# Nanobody replacements against a Microbulbifer helix-turn-helix protein

The target was an HTH cro/C1-type domain-containing protein from Microbulbifer, possibly one domain of it: MTQKRNNSVLDEAVRVLGSSAELARAIVVSPAFVSQMRSGAKAIPPKLCKKIELATQRVVTRARLRPDVFGPLDDQVSIEIQQAN

The starting nanobody, numbered sequentially along its chain, was: QVQLQESGGGLVQAGGSLRLSCAASGNTSSIRRSGWYRQAPGKERELVAGINRGGYTNYADSVKGRFTISRDNAKNTVYLQMNSLKPEDTAVYYCAVVVYVGRDYPGVEEYWGQGTQVTVSS

Modelled complex:
């Protein structure tokens, strides 16, 4: 059974930036690649997650885009948490 | 390539209002989003409000209904109207913009102002 997957977090990034074309320009990919990521046909590369986070002024974070890679904290925050333990 | 100058901070009593201004200069035509962040002592910097070129806005839940971001394109200035201020709004407020980089650099860059102090007293 093939199921469609929509990336609701990436859809939010598109809304924040104004369009799929704006997102494509901001992260330097083709509009077709943005469409493939939104439909779930392609995973969001981890390198692009940081660019999307920056472009949206952290409205959409890397941890939301790829929780399997980044989780709830980035490397800098993780270091601070470890030291506080 | 972009310089930002904040103004409008100060001391205000709880319940009062302030309007912050962020004047941009330099390569202002490349700005795609403008936003206000704040950082209280001992806390992480957080986005308070943002606005894109098309006029869409986003707000932190803690300020919705009290703060309004707006833009005057003729003056290259972004404003943050802060109403019904509370002591917990006390922070340094920073303007930041996201710009498209030029032909030789990929994607976007972020530029920051120097910050302006807002203090809300009881």
């Amino acid at each position: 059974m093939t199921q469609k997957r929509n990336n609701s977090v990436l859809d939010e990034a598109v809304r924040v930036l104004g369009s799929s074309a704006e997102l494509a320009r901001a992260i330097v990919v083709s509009p077709a690649f943005v469409s493939q990521m939104r439909s779930g046909a392609k995973a969001i590369p981890p390198k692009l997650c940081k660019k999307i986070e920056l472009a949206t002024q952290r409205v959409v974070t890397r941890a939301r885009l790829r929780p399997d890679v980044f989780g709830p904290l980035d490397d800098q925050v993780s270091i601070e948490i470890q030291q506080a333990n | 390539q972009v310089q930002l100058q904040e103004s409008g901070g100060g001391l205000v009593q709880a319940g009062g209002s302030l309007r912050l201004s962020c004047a941009a200069s330099g390569n202002t035509s490349s700005i795609r989003r403008s936003g206000w962040y704040r950082q209280a002592p001992g806390k992480e910097r957080e986005l308070v409000a943002g606005i894109n070129r098309g006029g869409y806005t986003n707000y932190a839940d803690s300020v919705k209904g009290r703060f309004t971001i707006s833009r005057d394109n003729a003056k290259n200035t972004v404003y943050l109207q802060m109403n019904s201020l509370k002591p917990e709004d006390t922070a340094v407020y920073y303007c930041a913009v996201v710009v498209y980089v030029g032909r030789d650099y990929p994607g976007v860059e972020e530029y920051w102002g120097q910050g302006t102090q807002v203090t809300v007293s009881s």

All structures and binding effects here are computed estimates that only experiments could confirm.

## Round 1: R33P

The binder's Arg33, in CDR1, lay against the target's Val16, Thr56 and Gln57, and hydrogen-bonded to Gln57 and the Val16 backbone. Proline was predicted to be severely damaging, and the starting design remained the current lead.

The variant could not be placed reliably on the target. Proline probably lacked the reach to cover this patch, and its ring may also have strained the loop.

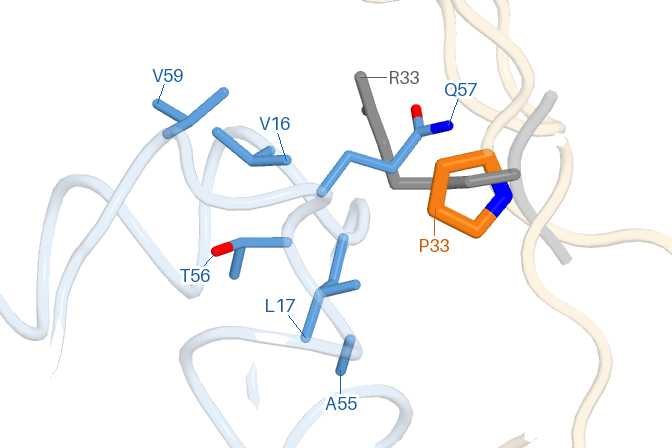
R33P is shown near the target's Val16, Thr56 and Gln57, with the old side chain gray, the new one orange and target residues blue. Throughout, dashed lines are the polar contacts of just the one model drawn; the text follows the consensus of the predictions, so the two can differ.

## Round 2: G50L

Gly50, in the binder's CDR2, only grazed the target's Gln57. The leucine variant came out far behind in the prediction.

No dependable binding geometry emerged. Glycine has no side chain, so it may have been leaving room that the target's Gln57 loop needed.

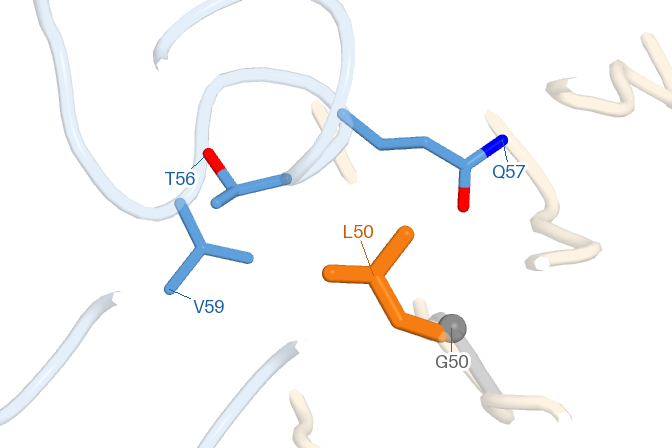
G50L is laid onto the earlier design's pose, beside the target's Thr56, Gln57 and Val59.

## Round 3: G50R

The same glycine at the edge of the target's Gln57 became arginine. This replacement was predicted to be highly damaging.

Again the pose was uncertain. Since a hydrophobic and a charged side chain fared alike, bulk was the likeliest shared problem.

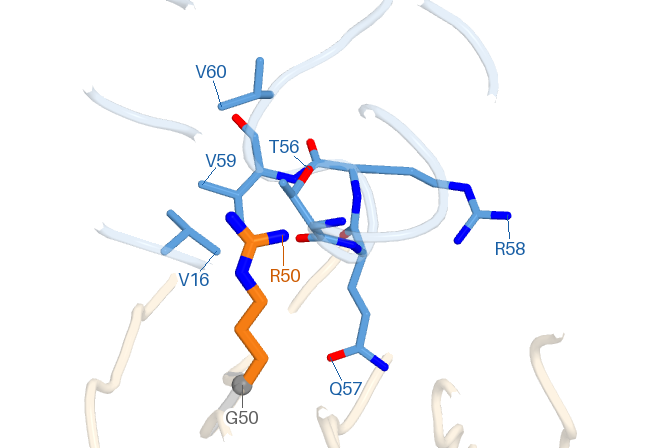
G50R is laid onto the earlier design's pose, with target residues including Val16, Gln57 and Arg58.

## Round 4: R33S

Serine replaced the binder's Arg33, which spanned the target's Val16, Thr56 and Gln57. The prediction put it far behind the current lead.

The model found no convincing complex. Serine is polar and lacks proline's backbone restrictions, so losing a long side chain seemed the better explanation for both results.

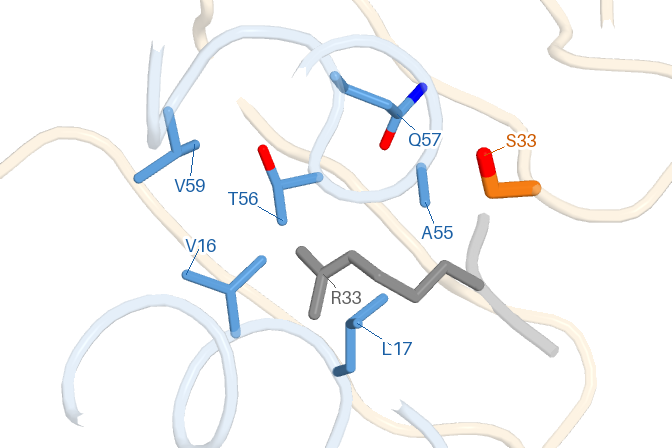
R33S is shown with the target's Val16, Leu17, Thr56 and Gln57.

## Round 5: E110P

Glu110, in the binder's CDR3, rested against the target's Leu54 and formed a salt bridge with its Arg58. Proline here was predicted to be very damaging.

The variant had no trustworthy pose. Proline removes the negative charge and constrains the backbone, and either effect could have been responsible.

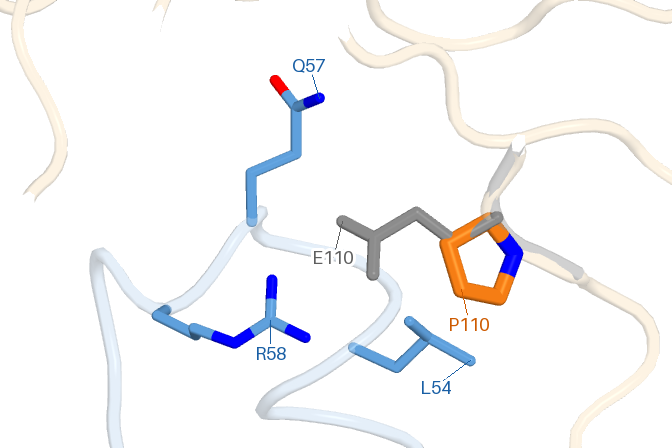
E110P is laid onto the earlier design's pose, near the target's Leu54, Gln57 and Arg58.

## Round 6: P106R

The binder's Pro106, also in CDR3, made only glancing contact with the target's Val28 and Lys51. Arginine came out ahead in the prediction, and this variant became the current lead.

Arg106 settled against the target's Val28, and the binder's neighboring Gly107 gained a backbone-to-backbone hydrogen bond with the target's Arg25. Arginine's long aliphatic stem suits a valine surface, and removing proline may have freed the loop to move closer.

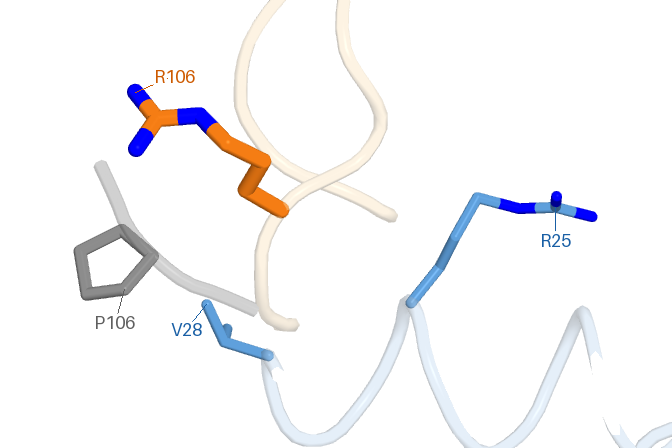
P106R is shown with the old binder laid onto the new pose, near the target's Arg25 and Val28.

## Round 7: R33M

With Arg106 in place, methionine replaced the binder's Arg33 and its hydrogen-bonding contacts with the target's Val16 and Gln57. It was predicted to be tolerated, roughly matching the current lead, which was kept.

Met33 nestled against the target's Val16, Leu17 and Gln57 without those hydrogen bonds. Set beside proline and serine, this suggested that length and packing mattered more here than positive charge.

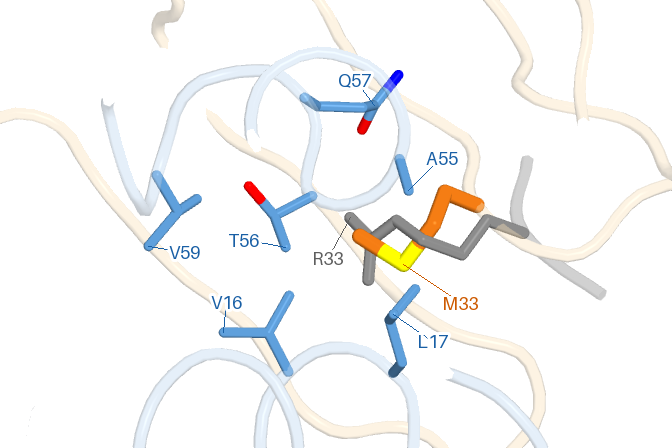
R33M is shown beside the target's Val16, Leu17 and Gln57.

## Round 8: V99T

Val99, in the binder's CDR3, had no persistent contact with the target. Threonine came out about level in the prediction and was not carried forward.

Thr99 also stayed clear of the target. A similarly shaped side chain away from the contact surface probably had little to alter.

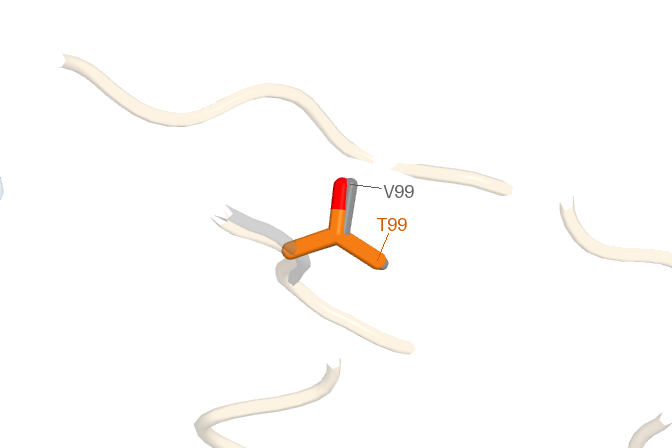
V99T is shown with no target residue close enough to be drawn.

## Round 9: G35D

The binder's Gly35, in CDR1, lightly brushed the target's Gln57. Aspartate was predicted to be strongly damaging.

No reliable pose was obtained. The added side chain may have crowded Gln57, with the further cost of burying a charge.

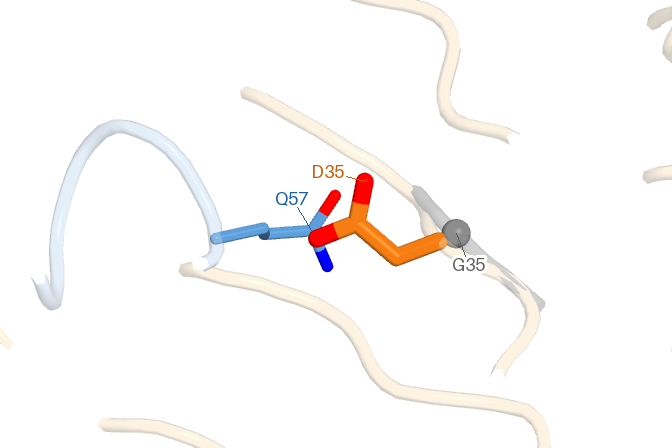
G35D is laid onto the earlier design's pose, next to the target's Gln57.

## Round 10: G35H

Histidine was next tried at Gly35, on the fringe of the target's Gln57. It fell far behind the current lead in the prediction.

Its placement on the target was likewise unresolved. Histidine is usually neutral, so crowding explained both replacements better than charge did. As at the binder's Gly50, a faint contact apparently did not mean spare room.

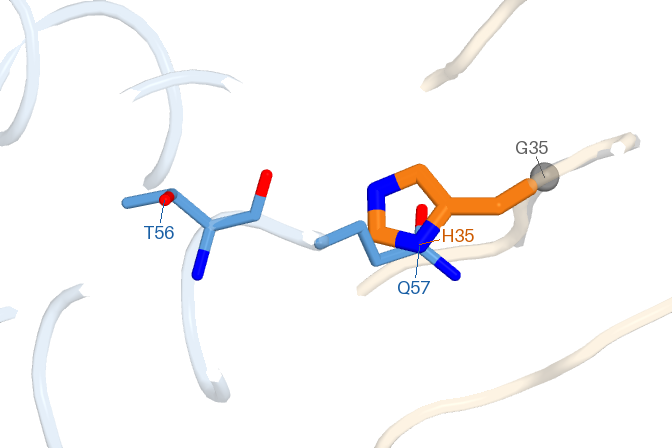
G35H is laid onto the earlier design's pose, near the target's Thr56 and Gln57.

## Round 11: Y56W

Tyr56, in the binder's CDR2, leaned on the target's Arg15 and Val16. Tryptophan was predicted to be tolerated but offered no clear gain, so tyrosine stayed.

Trp56 held no lasting target contact, and other contacts shifted. The binder's Asn52 gained a hydrogen bond to the target's Leu17 backbone, while its Arg106 backbone and Val108 engaged the target's Lys51. Meanwhile, the binder's Arg33, Asn58 and Gly107 lost their respective contacts with the target's Thr56, Val59 and Arg25. These gains and losses may have cancelled out.

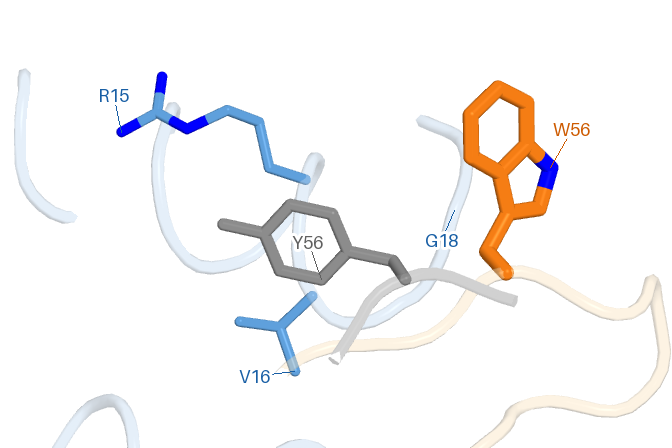
Y56W is shown near the target's Arg15, Val16 and Gly18.

## Round 12: S34G

The binder's Ser34, in CDR1, just skimmed the target's Gln57. Glycine made little difference in the prediction, and the current lead stood.

Gly34 kept that marginal contact. Elsewhere, the binder's Arg106 gained packing against the target's Arg25, while its Tyr100 lost packing against the target's Glu22. The serine hydroxyl apparently contributed little.

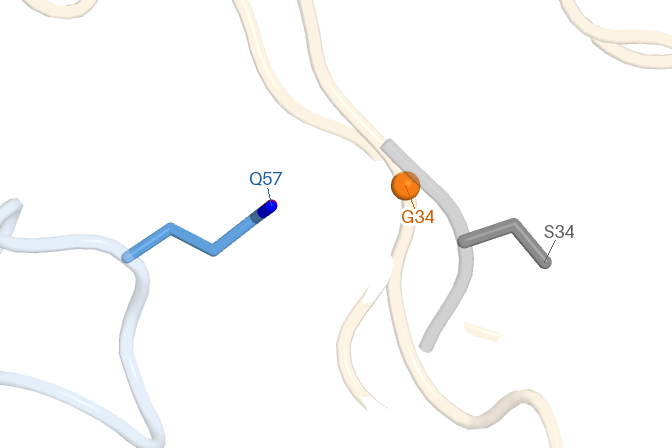
S34G is shown beside the target's Gln57.

## Round 13: R33P

Proline was tried again, now alongside Arg106, in place of the Arg33 that covered the target's Val16, Thr56 and Gln57. It was predicted to be severely damaging.

Once more there was no credible pose. Methionine had been tolerated in this same background, which supported a need for a long, flexible side chain.

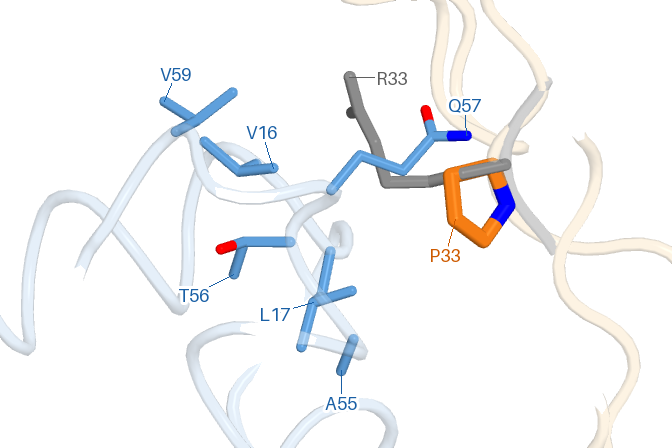
R33P is laid onto the earlier design's pose, near the target's Val16, Thr56 and Gln57.

## Round 14: R32I

Arg32, in the binder's CDR1, formed a salt bridge with the target's Glu22. Isoleucine was predicted to be advantageous, and the variant carrying both Ile32 and Arg106 became the current lead.

Ile32 made only faint contact with the target's Leu17 and Glu22, and the binder's Tyr100 lost its packing against Glu22. These contacts did not explain the gain. Exposed salt bridges often contribute little, which may be why this one was dispensable.

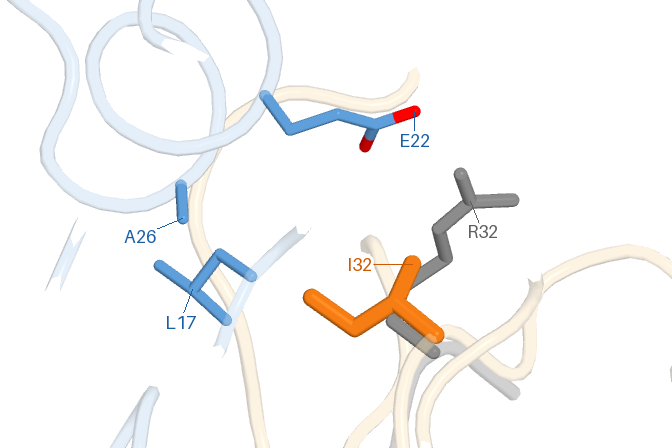
R32I is shown with the target's Leu17, Glu22 and Ala26.

## Round 15: G107M

The binder's Gly107, in CDR3, made a backbone-to-backbone hydrogen bond with the target's Arg25. Methionine came out far behind in the prediction.

Met107 had no stable target contact. The binder's Val108 also lost touch with the target's Ala55, although its Glu110 gained a hydrogen bond to the target's Gln57. Glycine probably allowed a close approach or loop shape that methionine could not. The lost bond alone seemed an insufficient reason, since Y56W had been tolerated without it.

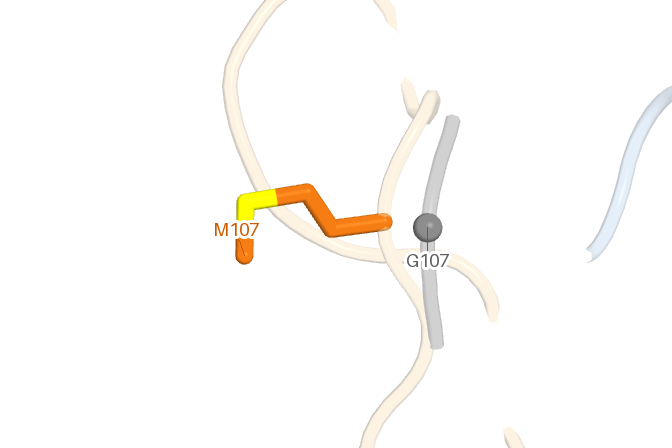
G107M is shown with the old binder laid onto the new pose and no target residue close enough to be drawn.

## Round 16: A96R

Ala96, at the base of the binder's CDR3, hydrogen-bonded through its backbone to the target's Gln57. Arginine was predicted to be heavily damaging and was not kept.

The complex could not be modelled with confidence. The large side chain may have crowded Gln57 or placed positive charge too near the target's Arg58.

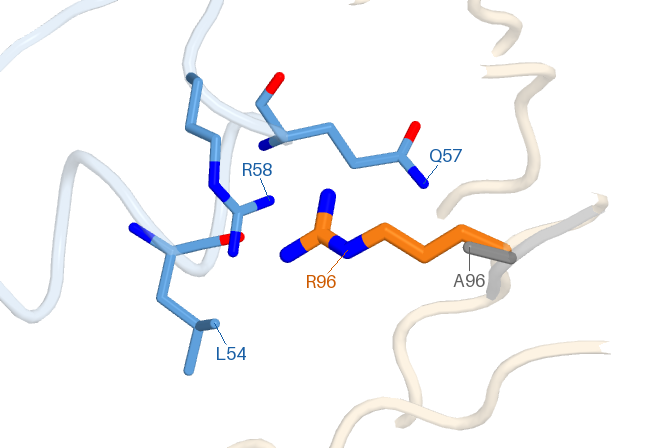
A96R is laid onto the earlier design's pose, near the target's Leu54, Gln57 and Arg58.

## The final design

The best design carried P106R and R32I. It came out far ahead of the start in the prediction, with moderate confidence in the modelled interface.

Its sequence was: QVQLQESGGGLVQAGGSLRLSCAASGNTSSIIRSGWYRQAPGKERELVAGINRGGYTNYADSVKGRFTISRDNAKNTVYLQMNSLKPEDTAVYYCAVVVYVGRDYRGVEEYWGQGTQVTVSS

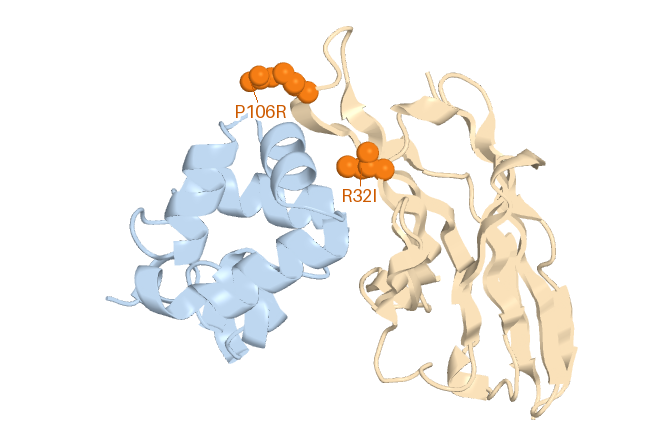
The whole final complex is shown with the target pale blue, the binder pale orange and the side chains from R32I and P106R as orange spheres.

## What this target wants from a binder

The predictions favored a snug fit around the target's Gln57, which met the binder's Arg33, Tyr37, Leu47, Ala96 and Val98. Nearby, they favored glycine at binder positions 35 and 50 and alanine at 96. Position 33 did best with a long side chain, arginine or methionine, reaching the target's helical Val16 and Leu17.

In CDR3, the predictions favored arginine at 106 against the target's Val28, glycine at 107 beside its Arg25, and glutamate at 110 paired with its Arg58. The binder's Tyr100 and Val108, never varied, covered helical surfaces around the target's Ala26 and Leu54. Isoleucine was preferred to arginine at binder position 32, and the target's Glu22 still had partners in the binder's Arg53 and Tyr100 in the final model.

The replacements tried at binder positions 34, 56 and 99 changed little. The predictions argued against added bulk at 35, 50, 96 or 107, a short side chain at 33, and proline at 33 or 110.